Editing a nanobody against an archaeal L7Ae family protein

The target is a ribosomal L7Ae/L30e/S12e/Gadd45 family protein from a Candidatus Woesearchaeota archaeon, possibly a single domain of it.

Target sequence: MAKPSDESGEIKKLLDAGKLVVGTDRTMKHLKNGSAKKVFLSKNVSQETHADVERYARLGGVDVVHAQLTSDEFGALCRRPFGISVLSVAKE

Starting nanobody, numbered sequentially along the chain: EVQLQASGGGLVQAGGSLRLSCAASRSTVSERSFGWYRQAPGKQRELVASIFRSGLLYYPDSVKGRFAISRDNAENTVYLQMNSLKPEDTAVYYCNTGAGDDIQFWGQGTQVTVSS

Predicted starting complex, target first:
């Protein structure tokens, strides 16, 4: 049975701590620079974005979480009035 | 690029109602997500309502049950209905829309003042 979204609690903690990187472009920059620690993908992330994230994440050994939340739900969780497909955490 | 014009602010007594309007041009409101923010002097800007492209709505607890965001595709306008207004709702209200990846467009603000 699918579990309620544990990742929403993790994302909320990261957002409140000021550690959450919001958006695909900023996340891809961190992935390409080797400075990403973890990535969250929305349930409805585009096939193109999914493939790009997975390619660079595999190269860098970065954890990728496929969330059960849609991009609109990511937006709501992050208190943005628009959809967000990709969230991440940068290395310290 | 989308252009937004917020209006409808004013002075109202506590317990009263106001409806704010955010008229959009160079884009249709049905194809975008919209939000209303407010900022009181000396405070951080605060999201008070969202309407997503999917139709999903969001309100923080401070206004849930009192504020309602909606869109009118015929008028190409997004509204914020504010009921049971309190002095704490006094702020400049801004409408906002996003263009993917945290790129945002803002309208001019409209002042709402709620007197006791």
């Amino acid at each position: 049975m699918a579990k309620p979204s544990d990742e929403s609690g993790e994302i909320k903690k990261l957002l409140d701590a000021g550690k959450l990187v919001v958006g695909t472009d900023r996340t891809m920059k961190h992935l390409k620079n080797g400075s990403a620690k973890k990535v969250f993908l929305s349930k409805n992330v585009s096939q193109e974005t999914h493939a790009d994230v997975e390619r660079y994440a595999r190269l860098g050994g970065v954890d990728v979480v496929h969330a059960q939340l849609t991009s609109d739900e990511f937006g709501a969780l992050c208190r943005r009035p628009f959809g967000i497909s990709v969230l991440s955490v940068a290395k310290e | 690029e989308v252009q937004l014009q917020a209006s409808g602010g004013g002075l109202v007594q506590a317990g009263g109602s106001l409806r704010l309007s955010c008229a959009a041009s160079r884009s249709t409101v049905s194809e975008r997500s919209f939000g209303w923010y407010r900022q009181a002097p000396g405070k951080q800007r605060e999201l008070v309502a969202s309407i997503f492209r999917s139709g999903l709505l969001y309100y923080p607890d401070s206004v849930k049950g009192r504020f309602a965001i909606s869109r009118d595709n015929a008028e190409n306008t997004v509204y914020l209905q504010m009921n049971s207004l309190k002095p704490e709702d006094t702020a400049v209200y801004y409408c906002n829309t996003g263009a993917g990846d945290d790129i945002q467009f803002w309208g001019q603000g409209t002042q709402v003042t709620v007197s006791s």

All structures and binding effects here are computed estimates, untested by experiment.

The first mutant, p.Phe34Asn, changes a CDR1 residue that grazes the target's Pro81. It is predicted to bind more loosely than the baseline, which is the starting nanobody. The model cannot place it reliably on the target. With so little direct contact at stake, the ring may matter for supporting the nanobody's own structure.

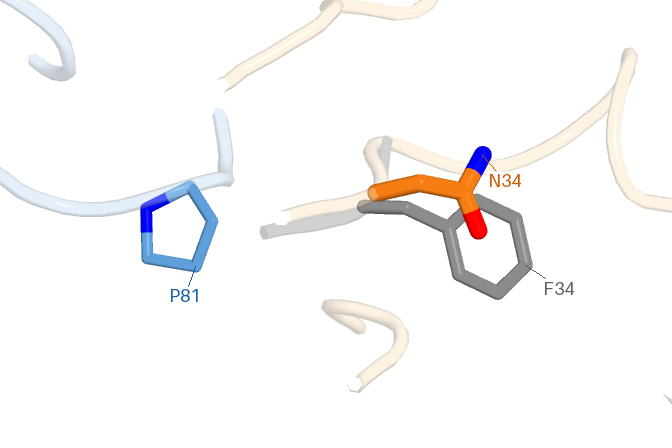
The p.Phe34Asn site near Pro81, with the old side chain gray, the new one orange and target residues blue. In every panel, a dashed line is a polar contact in that particular model; the text goes by what most predictions agree on, which may be fewer bonds.

The edit p.Phe52Trp enlarges a CDR2 ring that lies against the target's Asp72, Gly75, Ala76, Pro81 and Phe82. With it, the binder is predicted to bind less tightly. No dependable binding geometry emerges, perhaps because this site cannot accommodate tryptophan's double ring.

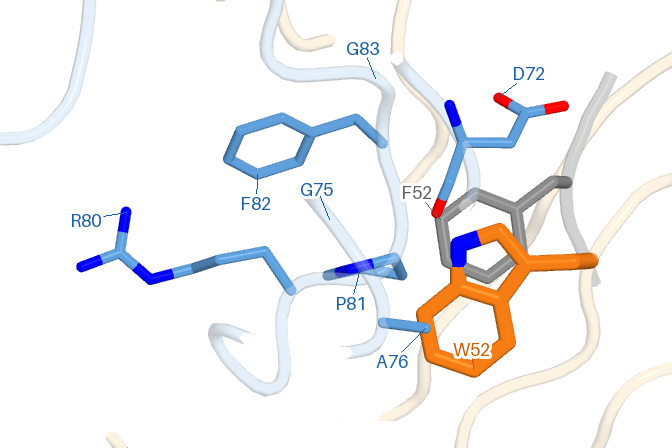
The p.Phe52Trp site among the target's Asp72, Gly75, Ala76, Pro81 and Phe82.

In CDR3, p.Gln104Gly removes a side chain resting on the target's Phe82. As a result, some predicted affinity is lost. The docking becomes uncertain; glycine gives up that contact surface and may also make the loop floppier.

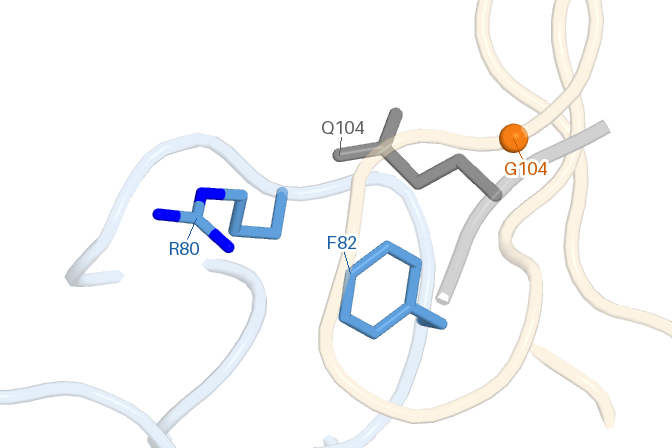
The p.Gln104Gly site with the target's Arg80 and Phe82.

The edit p.Ser50Lys replaces a small CDR2 residue touching the target's Pro81. The computed outcome against the baseline is a loss. The complex has no trustworthy arrangement, plausibly because a long, charged side chain cannot fit so close to the proline.

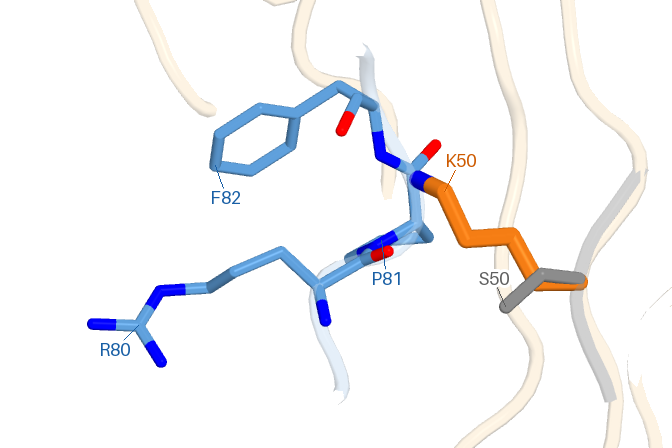
The p.Ser50Lys mutant overlaid on the baseline pose, near the target's Arg80, Pro81 and Phe82.

With p.Gln104Arg, the glutamine against the target's Phe82 becomes longer and positively charged. Predicted affinity decreases. The binder's placement is again unresolved. The target's nearby Arg80 might repel arginine, though glycine's result suggests that losing glutamine is itself costly in this baseline.

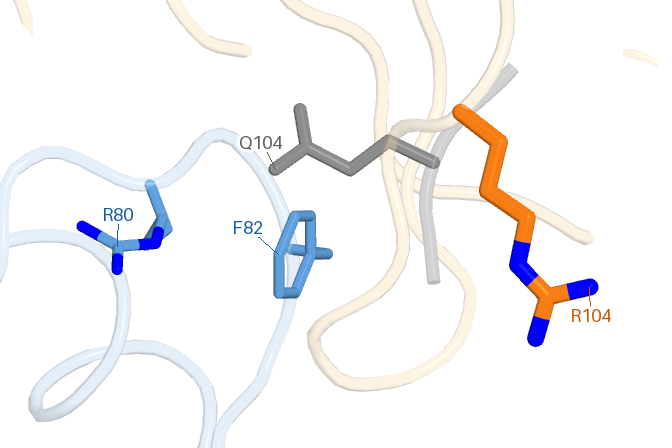
The p.Gln104Arg mutant overlaid on the baseline pose, beside the target's Arg80 and Phe82.

The edit p.Tyr58Asp changes a CDR2 residue that only brushes the target's Ala76 and Arg79. In this model, it leaves the nanobody better at binding, and the mutant becomes the baseline. Asp58 sits against Ala76, and its negative charge probably suits the neighboring Arg79 better than a loosely engaged ring does.

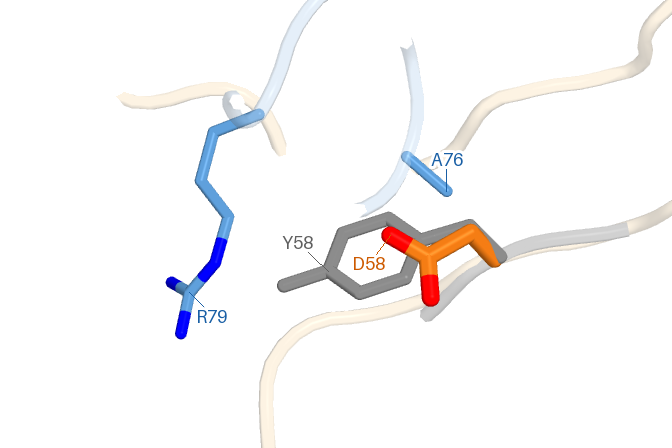
The p.Tyr58Asp site with the target's Ala76 and Arg79.

Also in CDR2, p.Leu56Tyr replaces a leucine lying along the target's helical Asp72 and Glu73. This mutant is expected to bind more loosely than the baseline. Tyrosine keeps only the Asp72 contact. The binder's Ser33 gains a hydrogen bond to the backbone of the target's Pro81, but its Ser54 loses a backbone hydrogen bond to Asp72 and its Gln104 leaves the target's Phe82. The larger ring may shift how the loop sits.

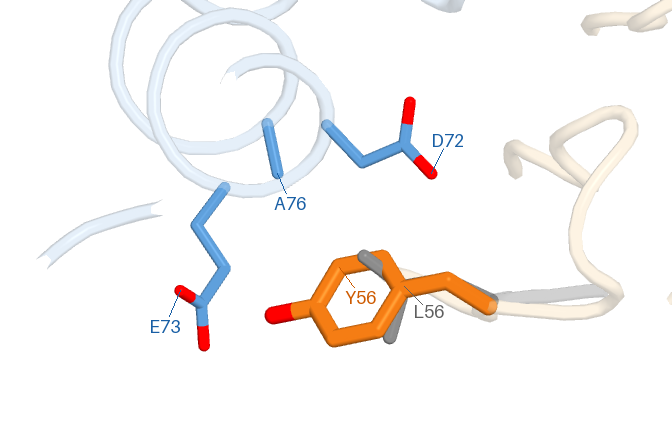
The p.Leu56Tyr site by the target's Asp72, Glu73 and Ala76.

The edit p.Ser54Asn alters a CDR2 serine that hydrogen-bonds to the target's Asp72 through both backbone and side chain. With it, the modeled binder holds the target far less tightly. No convincing complex forms. Asparagine can also donate hydrogen bonds, but its longer side chain probably misses the geometry that serine provides.

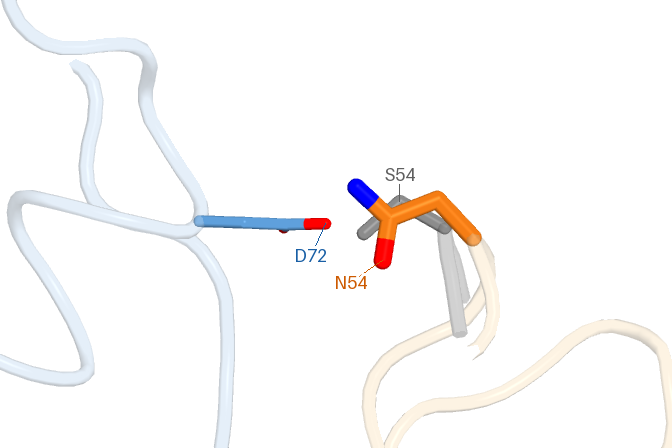
The p.Ser54Asn mutant overlaid on the baseline pose at the target's Asp72.

In CDR3, p.Asp102Ala removes a salt bridge with the target's Arg80. As a result, predicted affinity is gained, and the edit joins p.Tyr58Asp in the baseline. Alanine only skims the target's Phe82, but the binder's Ile103 now settles on Pro81 and Phe82, and its Ser33 hydrogen-bonds to the Pro81 backbone. The binder's Ser33 and Gln104 both lose contact with Phe82. Giving up the salt bridge seems to free the loop for a more useful hydrophobic fit.

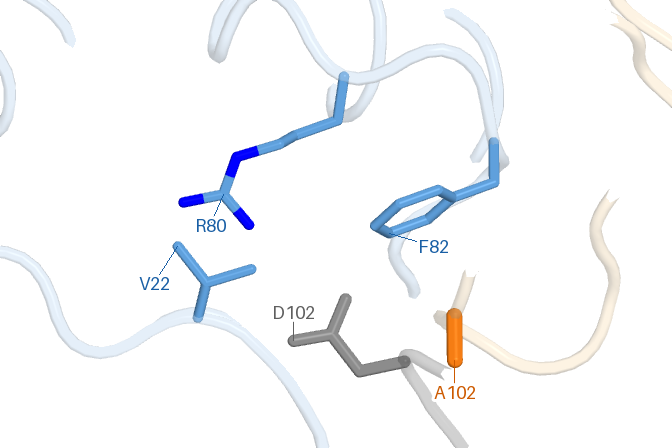
The p.Asp102Ala site with the target's Val22, Arg80 and Phe82.

The edit p.Phe34Tyr adds a hydroxyl to the CDR1 ring at the fringe of the target's Pro81. The predicted outcome is a wash, and the baseline stays. Tyrosine makes the same faint contact, while the binder's Ser33 loses its bond to the Pro81 backbone. Taken with the asparagine mutant, this suggests that the aromatic ring is what matters here.

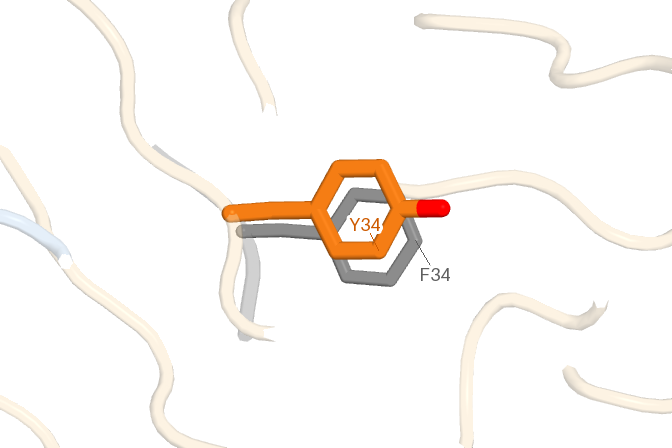
The p.Phe34Tyr site, with no target residue close enough to be drawn.

With p.Gly100Met, a CDR3 position that has no consistent target contact acquires a long side chain. Computed affinity decreases sharply. Methionine reaches the target's Phe82, but the binder's Asp101 loses its hydrogen bonds to the target's Thr24, and its Ile103 leaves Pro81. Glycine probably permits the loop shape that positions these neighbors.

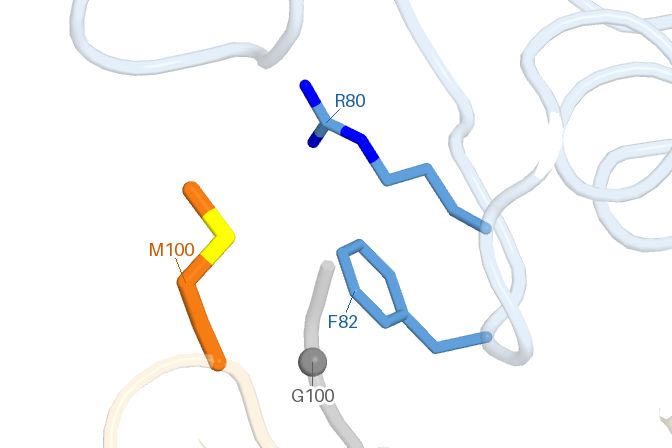
The p.Gly100Met site near the target's Arg80 and Phe82, with the baseline binder overlaid on the new pose.

The edit p.Asp101Tyr replaces a CDR3 aspartate that hydrogen-bonds to the target's Thr24 side chain and the backbones of Thr24 and Ser85. In this model, it leaves the nanobody much worse at binding. Tyrosine leans on the target's Phe82 without making those bonds, and the binder's Ile103 loses both Pro81 and Phe82. A carboxylate apparently anchors the loop in a way the ring cannot.

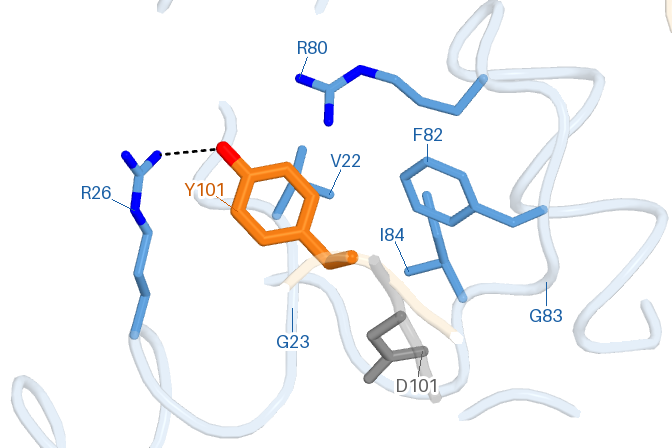
The p.Asp101Tyr site among the target's Gly23, Arg80, Phe82, Gly83 and Ile84.

Back in CDR2, p.Phe52Gly deletes the ring spanning the target's Asp72, Gly75, Ala76, Pro81 and Phe82. This mutant is predicted to bind far more loosely than the baseline. The model finds no reliable position for it, presumably because nothing fills the space between the target's helix and loop.

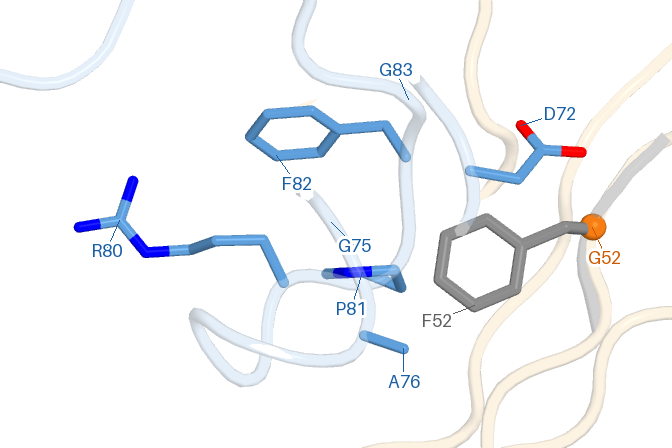
The p.Phe52Gly mutant overlaid on the baseline pose, near the target's Gly75, Ala76, Pro81 and Phe82.

The edit p.Phe52Val puts a short, branched side chain in place of that same ring between the target's helix and Pro81 loop. With it, the binder is expected to bind much less tightly. Its orientation is uncertain, and valine, though hydrophobic, probably lacks the reach to touch both sides.

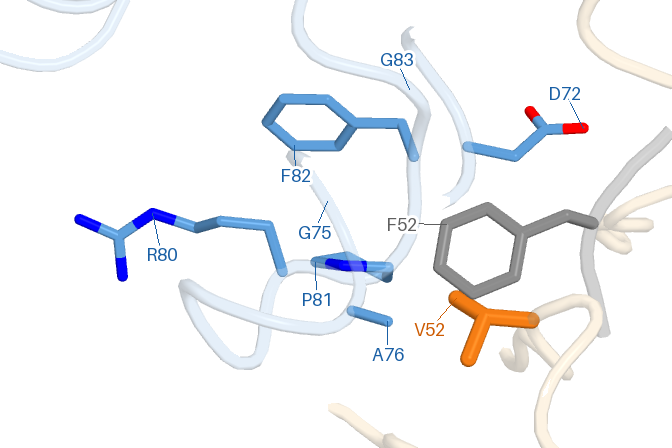
The p.Phe52Val site among the target's Asp72, Gly75, Ala76, Pro81 and Phe82.

The edit p.Asp101Glu lengthens the CDR3 side chain bonded to the target's Thr24 and Ser85 by one carbon. As a result, modeled affinity is gained, and this edit too enters the baseline. Glutamate keeps those hydrogen bonds, adds one to the backbone of the target's Val86, and nestles against Gly23, Thr24 and Ile84. The extra reach probably seats the carboxylate better among the backbone NH groups.

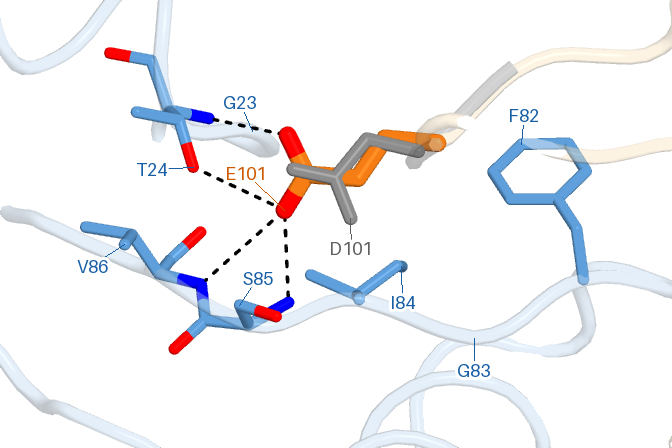
The p.Asp101Glu site with the target's Gly23, Thr24, Ile84, Ser85 and Val86.

With p.Phe52Tyr, a hydroxyl is added to the ring that contacts the target's Asp72, Gly75, Ala76, Pro81 and Phe82. The predicted outcome against the baseline is a large loss. Tyrosine retains those contacts and hydrogen-bonds to the backbones of the target's Ala76 and Arg80, while the binder's Ser33 and Glu101 gain contact with Phe82. However, the binder's Asp58 loses a salt bridge that it makes with the target's Arg79 in the baseline. Hydrogen bonds from its Ser33 to the Pro81 backbone and from its Glu101 to the Thr24 side chain also disappear. Making room for the hydroxyl may displace the binder.

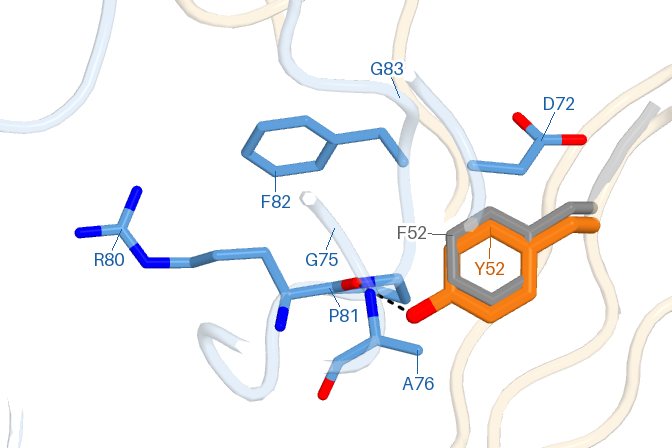
The p.Phe52Tyr site with the target's Asp72, Gly75, Ala76, Arg80, Pro81 and Phe82.

In CDR1, p.Gly35Pro replaces a glycine in marginal contact with the target's Pro81. Predicted affinity decreases steeply. The new proline presses against Pro81, but the binder's framework pulls away: Tyr37 loses Pro81, and Leu47 loses the target's Arg79 and Arg80. Proline may crowd the space that the target loop needs, or distort the nanobody's backbone.

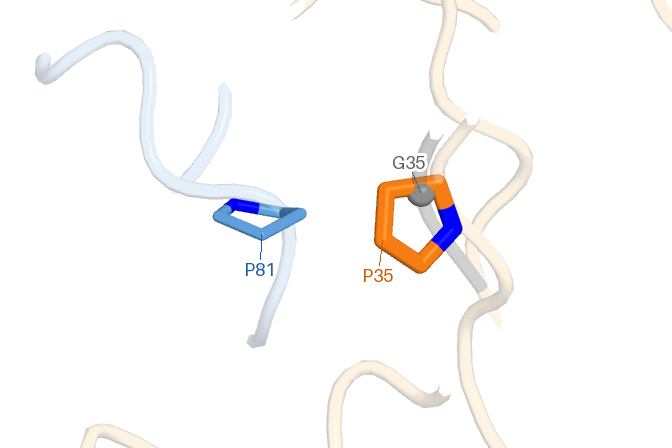
The p.Gly35Pro site beside the target's Pro81.

The edit p.Phe52Leu swaps the ring between the target's Asp72 helix and Pro81 loop for a sizable aliphatic side chain. In this model, it leaves the nanobody far worse at binding. No well-defined complex results. Since smaller, larger and more polar replacements all fare badly, the site seems to need phenylalanine's particular flat, nonpolar shape.

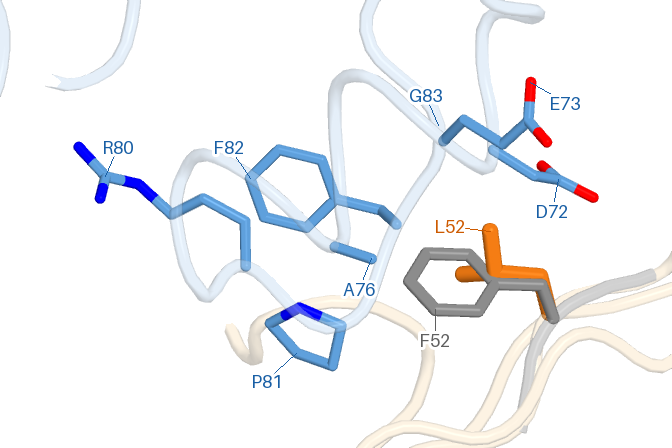
The p.Phe52Leu mutant overlaid on the baseline pose, near the target's Asp72, Ala76, Pro81 and Phe82.

The best design overall is p.Tyr58Asp+p.Asp101Glu+p.Asp102Ala. Its interface is modeled with confidence, and it is predicted to bind far better than the starting nanobody.

Final sequence: EVQLQASGGGLVQAGGSLRLSCAASRSTVSERSFGWYRQAPGKQRELVASIFRSGLLDYPDSVKGRFAISRDNAENTVYLQMNSLKPEDTAVYYCNTGAGEAIQFWGQGTQVTVSS

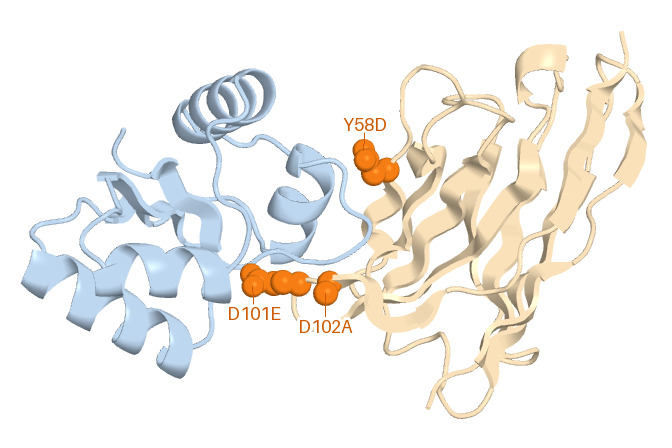
The final complex, with the target pale blue, the binder pale orange and the edited side chains as orange spheres.

The predictions favor a binder built around the target's Pro81 and Phe82. The binder's Phe52 fills the space between this loop and the neighboring helix, while its Tyr37, Leu47, small Ser50 and Ile103 surround Pro81, and its Ser33 bonds to the proline's backbone. Along the helix, they favor serine at binder position 54 to hydrogen-bond with the target's Asp72, and leucine at 56. Two acidic binder residues complete the interface: Asp58 pairs with the target's Arg79, and Glu101 reaches the backbones of Thr24, Ser85 and Val86.

In the supporting binder positions, the predictions favor an aromatic ring at 34, glycine at 35 and 100, and alanine over aspartate at 102. They argue against replacing Phe52, adding bulk at 35, 50, 54, 56 or 100, losing the carboxylate at 101, and, at least in the starting design, putting glycine or arginine at 104. A new contact with Pro81 or Phe82 is not expected to help if it costs the surrounding anchors.